# Nanobody variants against an Agrococcus plasmid stabilization protein

The nanobody covered a helical face and neighbouring loops of the plasmid stabilization protein from Agrococcus, a surface mixing hydrophobic side chains with several arginines.

Target sequence: MTLSDWSEHPAARAELLAAADRLPIDVASMLIDAAERAVEDVLAHPDAWPALSTAETNATIRRRTIRPFRMGVVYVVADQRVRVLAYAHERREPGYWASRIEDST

Starting nanobody: QVQLQESGGGLVQPGGSLRLSCAASGDFNEDILVGWYRQAPGHQRELVAVKIDDGDASYTESVKGRFTISRDNARKMVYLQMNSLKPEDTAVYYCNAMQFVYEDGGLGAEDYWGQGTQVTVSS

Modelled complex:
């Protein structure tokens, strides 16, 4: 199944931009491009990426890696739509994005 | 902790070719972003090429089609093949490794640099 309808939580966009701001400009561009490609991968294959173990929700939350930046696209699929919840560093506290599931119903 | 050593620089005529090598030691792996930067006298250090593992490479516009970055993770080597060299390519070339880390609640980066190798393109 391939999807094209998607949205991005404002806090996720803020996280990506904050991460990019910590990098030299050319490397920051690579991070942004890699994140975009990861979202494209999610849209092309929404069920292909690993589900996260979390107690914060009944929804299936998945993560697609953004290499080599040690970050990932954290997302949920609802109503044939991908909702990007976070661009989360792999060592960030698991589930910190949980409140964002309900913010953009 | 990554240590880098460049080699292969030298004097070459316009239109010539050189191959730069960078030997890495320490925690060098496929998750390290590798690159080549250069600095001409009176100029700031600028990106030449950067490469993610076996994936895409990015090049500054002035070297596209002429320079190729590659890496051999098993041998911990990074290369820059430079063809069709021009006088404006004259610079000290630096090998770079960038390791992404978690700092202050977010993404951070640690840079490692070689000592540099001189490339001189002289008419």
């Amino acid at each position: 199944m391939t999807l094209s309808d998607w949205s991005e939580h404002p806090a996720a966009r803020a996280e990506l931009l904050a991460a990019a701001d910590r990098l030299p400009i050319d490397v920051a561009s690579m991070l942004i491009d890699a994140a975009e490609r990861a979202v494209e991968d999610v849209l092309a294959h929404p069920d292909a990426w690993p589900a996260l173990s979390t107690a914060e929700t009944n929804a299936t939350i998945r993560r697609r890696t953004i290499r080599p930046f040690r970050m990932g696209v954290v997302y949920v699929v609802a109503d044939q739509r991908v909702r990007v919840l976070a661009y989360a560093h792999e060592r960030r506290e698991p589930g910190y994005w949980a409140s964002r599931i309900e913010d953009s119903t | 902790q990554v240590q880098l050593q460049e080699s292969g620089g030298g004097l070459v005529q316009p239109g010539g070719s050189l191959r730069l090598s960078c030997a890495a030691s320490g925690d060098f792996n496929e998750d390290i972003l590798v690159g080549w930067y250069r600095q001409a006298p009176g100029h700031q250090r600028e990106l030449v090429a950067v490469k993610i593992d076996d994936g895409d490479a990015s090049y500054t516009e002035s070297v596209k089609g002429r320079f190729t970055i590659s890496r051999d993770n098993a041998r911990k080597m990074v290369y820059l093949q430079m063809n069709s060299l021009k006088p404006e390519d004259t610079a000290v070339y630096y090998c770079n490794a960038m390791q992404f880390v978690y700092e202050d609640g977010g993404l951070g980066a640690e840079d490692y640099w070689g000592q540099g190798t001189q490339v001189t393109v002289s008419s």

All structures and effects on binding were computed, so they are plausible estimates rather than measurements. Numbering runs sequentially along each chain and follows no antibody scheme. Each variant was made by replacing binder residues in the running best, and only replacements described as kept were carried forward.

Variant 1. L33→F enlarged a CDR1 leucine that rested on target V27 and M30. Carrying it, the modelled complex appeared far less stable than the starting one. No reliable binding pose emerged, suggesting that this hydrophobic patch had little room for a rigid ring.

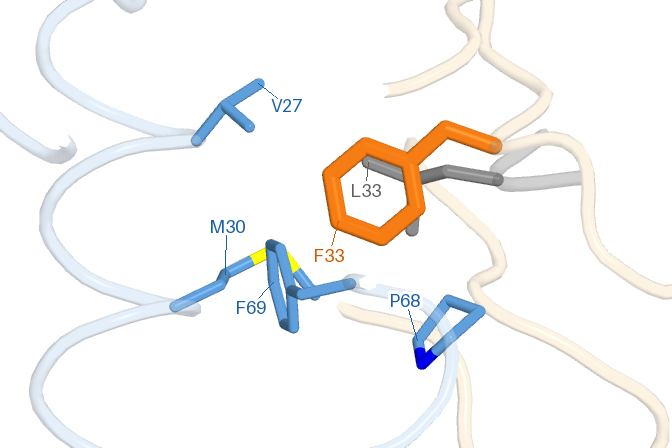
L33→F near target V27, M30, P68 and F69, with the old side chain gray, the new one orange and target residues blue. Throughout, dashed lines are the polar contacts of just the one model drawn; a bond that most other predictions lack is treated as absent in the text.

Variant 2. E30→D/G55→P/Q99→D changed one residue in each CDR, none in steady contact with the target. Computed binding was weaker. D30 formed a salt bridge with target R67, as did D99 with target R70, while P55 made no lasting contact. Binder I52 and F100 lost target P68, and binder L33 shifted from target M30 to P68. Disturbed packing may have outweighed the new charge pairs, though no single replacement could be blamed.

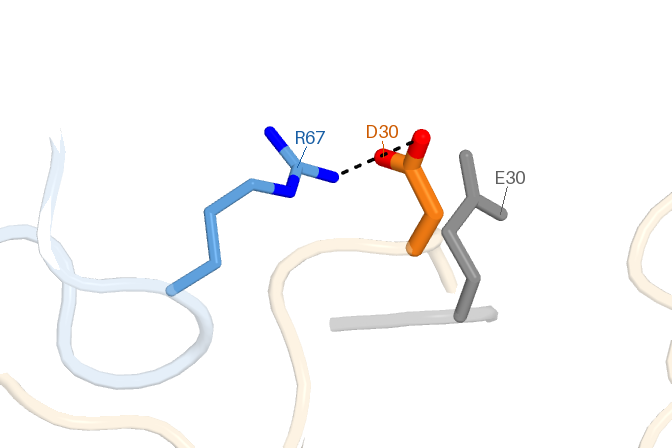
E30→D beside target R67.

Variant 3. V101→Q/Y102→G/D104→G altered CDR3, where Y102 lay against target H89, R91 and R92, V101 grazed target H89, and D104 grazed target R22. The predicted change in binding was a large decrease. The nanobody could not be placed with confidence. Losing side chains while adding two flexible glycines may have loosened the loop, but the individual effects were unresolved.

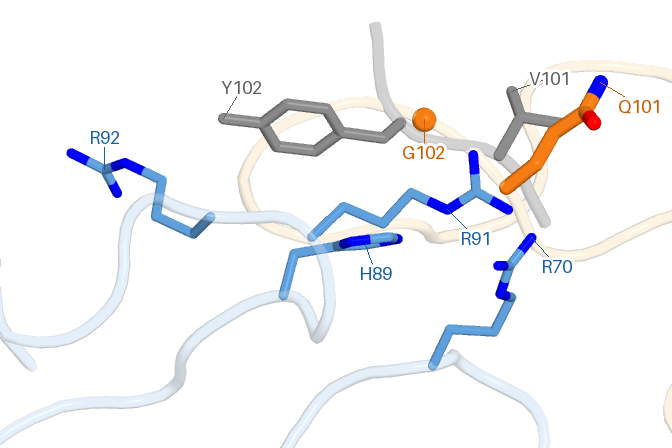
Y102→G and V101→Q overlaid on the earlier pose, with target R70, H89, R91 and R92.

Variant 4. F100→V shrank a CDR3 residue that sat among target L23, V27, P68 and F69 and made a backbone hydrogen bond to target R70. It was predicted to impair binding. Valine only brushed target L23 and F69, and binder E103 lost its backbone hydrogen bond to target R22. The short side chain probably left this hydrophobic hollow underfilled.

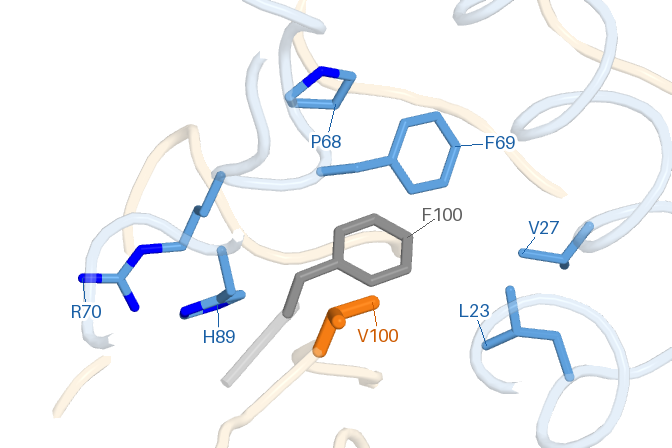
F100→V among target L23, V27, P68, F69, R70 and H89.

Variant 5. I52→Y/M98→L/F100→W changed three hydrophobic contacts: I52 in CDR2 touched target M30 and P68, M98 in CDR3 touched target P24 and V27, and F100 occupied the hollow. The modelled complex appeared much less stable than the running best. With no dependable pose, new contacts could not be assigned. Two larger aromatics may together have crowded the interface.

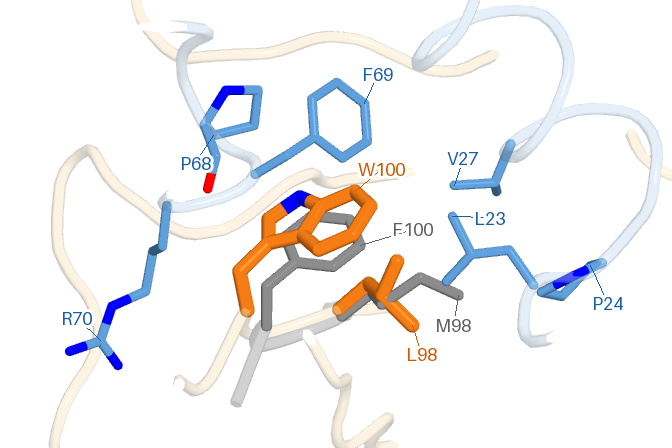
F100→W and M98→L overlaid on the earlier pose, with target L23, P24, V27, P68, F69 and R70.

Variant 6. L33→R put a charged side chain in place of the CDR1 leucine on target V27 and M30. Binding was computed to be weaker. The pose was uncertain, as with phenylalanine, and both results suggested that this spot suited a compact, nonpolar residue.

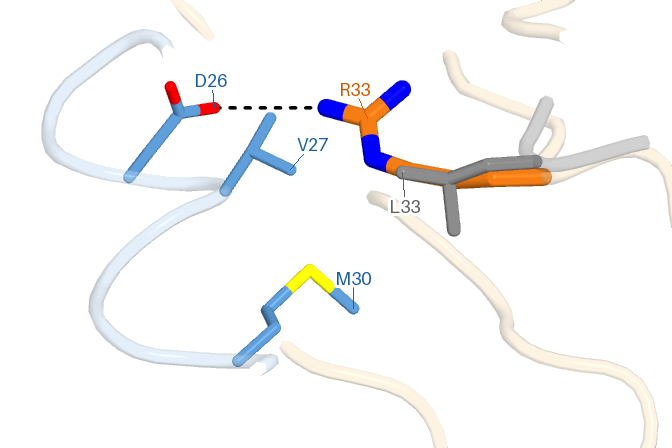
L33→R near target D26, V27 and M30.

Variant 7. I52→A/D56→L/D111→N changed two CDR2 residues, I52 on target M30 and P68 and D56 at the fringe of target R37, along with D111 in CDR3, which had no stable contact. Predicted binding increased, and all three were kept. A52 retained target P68, L56 lay against target A34 and R37, and N111 remained without a partner. Binder S58 took over the contact with target M30, and binder E30 paired with target R67. A smaller residue at 52 and a nonpolar one at 56 may have seated CDR2 better on the helix, although neither was tested alone.

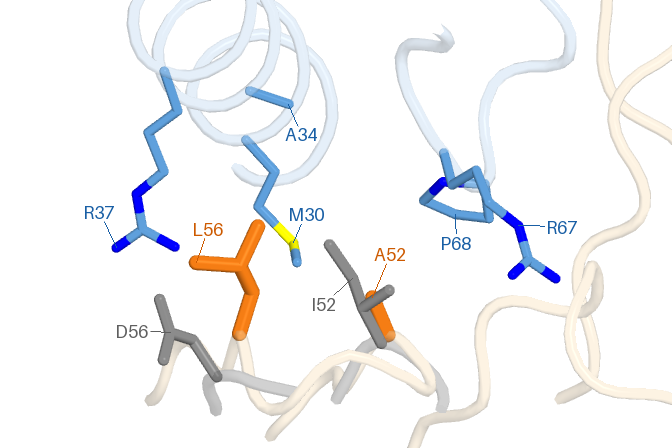
I52→A and D56→L with target M30, A34, R37, R67 and P68.

Variant 8. S58→N/Y102→H/E103→Y replaced the CDR2 serine on target M30, the CDR3 tyrosine on target H89, R91 and R92, and the glutamate whose backbone bonded to target R22. The set was predicted to impair binding severely. N58 added hydrogen bonds to target S29 and the backbone of D26, but H102 lost target R91, Y103 held no steady contact, and binder L107 left target L23. The CDR3 losses plausibly outweighed the polar gains.

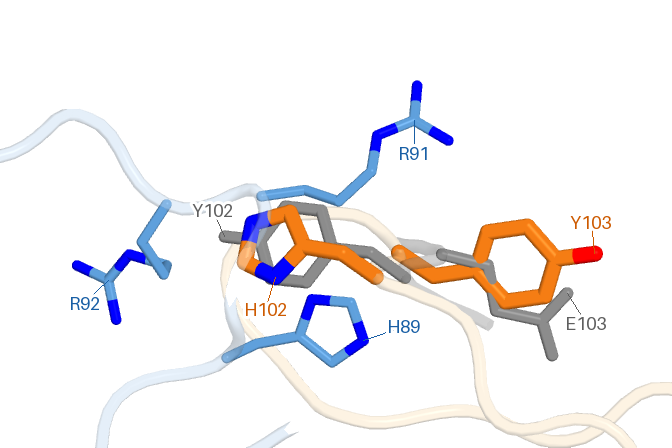
Y102→H and E103→Y with target H89, R91 and R92.

Variant 9. G106→E added an acidic side chain where CDR3 skimmed target R22. With it, the modelled complex appeared less stable than the running best. E106 lay along that arginine and formed a salt bridge, but binder E103 lost its backbone hydrogen bond to the same residue. The charge pair perhaps failed to repay a shift in the loop.

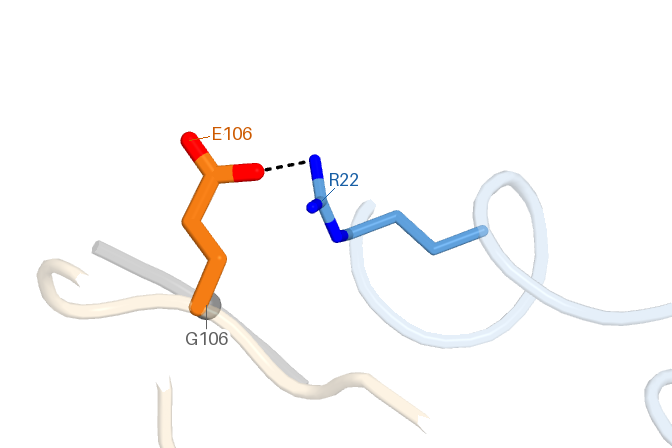
G106→E beside target R22.

Variant 10. L107→Y replaced a CDR3 leucine that touched target A19 and L23. Computed binding was tighter, and the replacement was kept. Y107 held both contacts, extended to target M71 and H89, and hydrogen bonded to the backbone of target F69, while its own backbone bonded to target R22. Some outlying contacts lapsed, including binder Y102 with target R91. Tyrosine probably filled the site more fully while finding a partner for its hydroxyl.

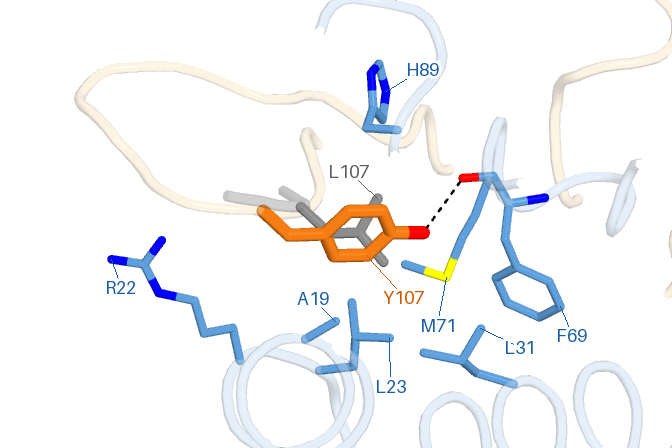
L107→Y among target A19, R22, L23, F69, M71 and H89.

Variant 11. V101→Y enlarged a CDR3 valine that only just reached target H89. The predicted change in binding was a decrease. Tyrosine touched that histidine no more closely, and binder F100 lost a backbone hydrogen bond to it. The β-branched valine may have helped by shaping the neighbouring backbone.

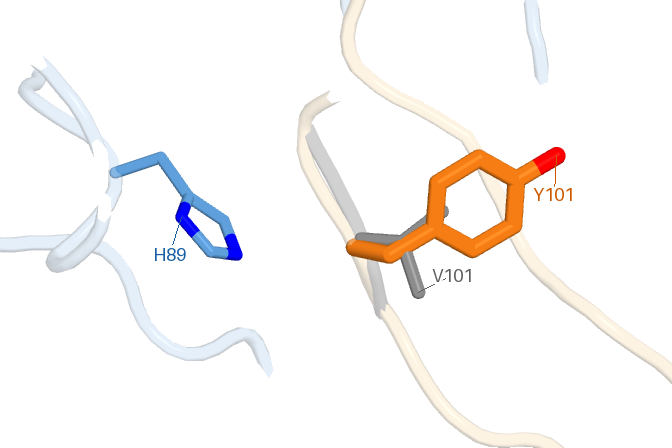
V101→Y beside target H89.

Variant 12. V101→Q placed a flexible polar side chain at the same marginal contact with target H89. It was predicted to weaken binding. The contact stayed marginal, and binder D31 moved away from the like charge of target E90. These contacts did not explain the loss, though a role for valine in loop shape would fit both replacements.

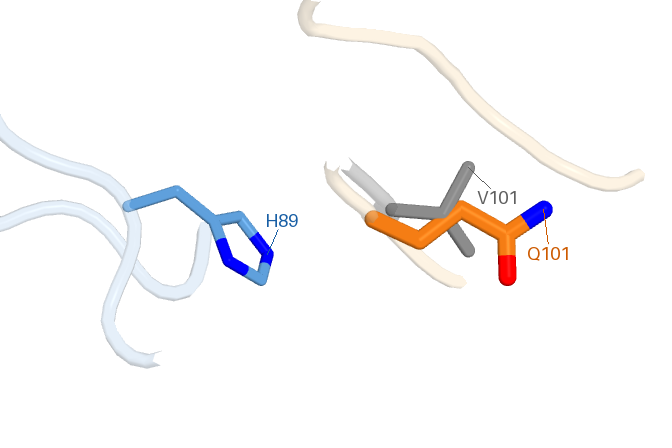
V101→Q beside target H89.

Variant 13. D31→Y/Y102→S/G106→V spanned CDR1 and CDR3. D31 had paired with target R67, touched R70 and sat near E90, Y102 had contacted target H89 and R92, and G106 had skimmed target R22. The modelled complex appeared about as stable as the running best. Y31 lay against target R67 and R70, S102 retained only target H89, and V106 met target R22. New packing may have offset the lost polar bonds.

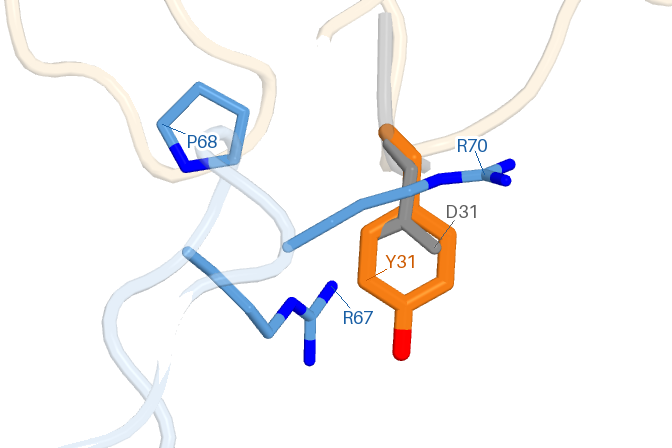
D31→Y with target R67, P68 and R70.

Variant 14. Q99→D, now on its own, replaced a CDR3 glutamine in faint contact with target R70. Binding was computed to be tighter, and the replacement was kept. D99 settled against that arginine in a salt bridge, while binder E30 regained target R67 and binder L56 regained target R37. Charge complementarity was the likely reason. The loss in variant 2 therefore probably came from its other replacements or its earlier background.

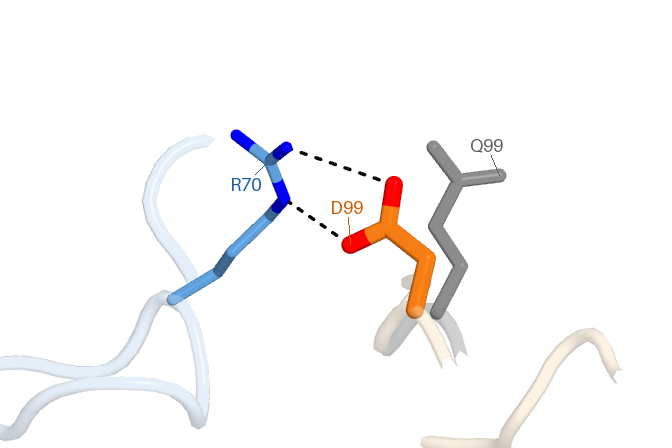
Q99→D beside target R70.

Variant 15. I32→V shortened a CDR1 residue that grazed target P68. Predicted binding showed essentially no change. Valine grazed the same proline, although binder E30 lost its salt bridge to target R67. The removed methyl group presumably contributed little.

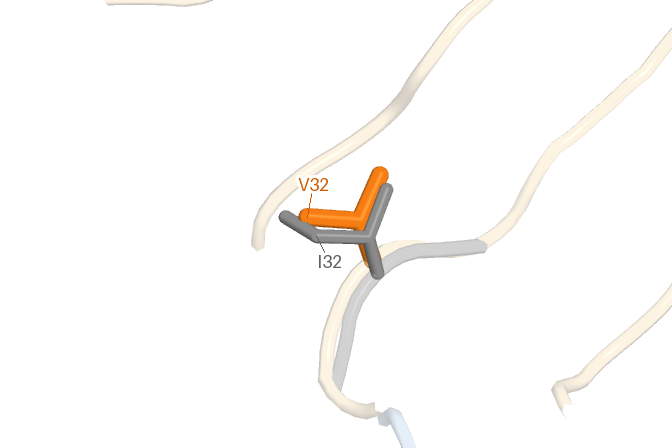
I32→V, with no target residue near enough to be drawn.

Variant 16. Y102→F removed the hydroxyl from the CDR3 tyrosine that leaned on target H89 and R92 and hydrogen bonded to the latter. It had no appreciable effect on predicted binding. The ring retained both contacts, and binder M98 regained target P24, so the hydrogen bond seemed dispensable.

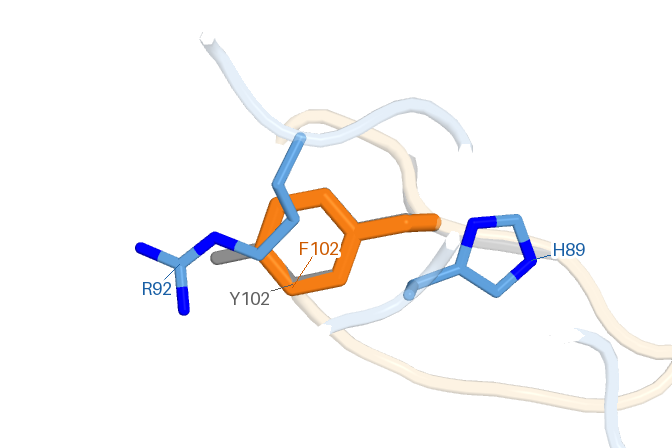
Y102→F with target H89 and R92.

Variant 17. E30→Y replaced the CDR1 glutamate that lay against target R67 in a salt bridge. Carrying it, the modelled complex appeared roughly as stable as the running best. Tyrosine still rested on the arginine, suggesting that this charge pair added little or that ring packing could substitute for it.

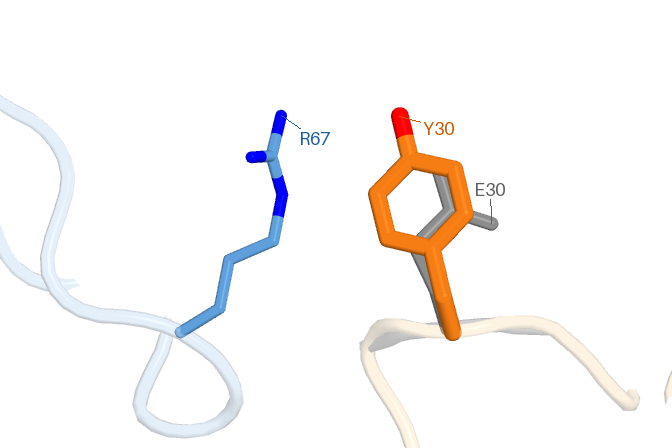
E30→Y beside target R67.

The overall best was variant 14, which carried I52→A/D56→L/Q99→D/L107→Y/D111→N. It had a confidently modelled interface and was predicted to bind far better than the start.

Final nanobody: QVQLQESGGGLVQPGGSLRLSCAASGDFNEDILVGWYRQAPGHQRELVAVKADDGLASYTESVKGRFTISRDNARKMVYLQMNSLKPEDTAVYYCNAMDFVYEDGGYGAENYWGQGTQVTVSS

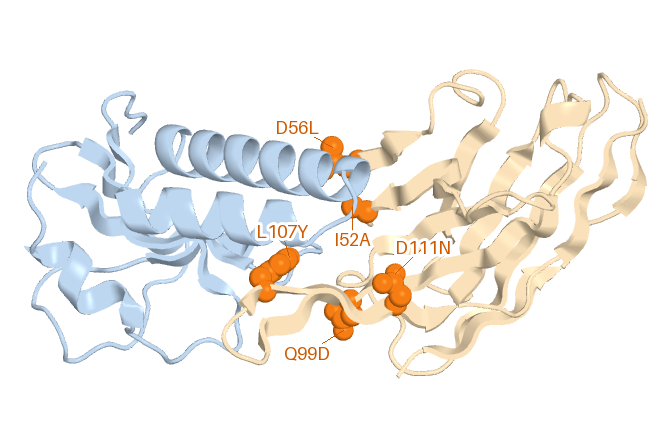
The whole final complex, with the target pale blue, the binder pale orange and side chains that differ from the start as orange spheres.

Against this target, the predictions favored a closely fitted hydrophobic centre: binder L33 on target V27, M30 and P68, binder F100 among target L23, V27, P68 and F69, and binder Y107 reaching target M71 and the backbone of F69. Around it they favored aspartate at binder 99 facing target R70, valine at binder 101, and a small residue at binder 52 with leucine at 56, a pair tested only together with N111. Binder positions 30, 32 and 102 tolerated the single replacements tried. The changes to avoid, by these predictions, were bulk or charge at binder 33, a small side chain at 100, glutamate at 106, several glycines introduced into CDR3 at once, and new polar bonds gained at the expense of existing packing or backbone hydrogen bonds.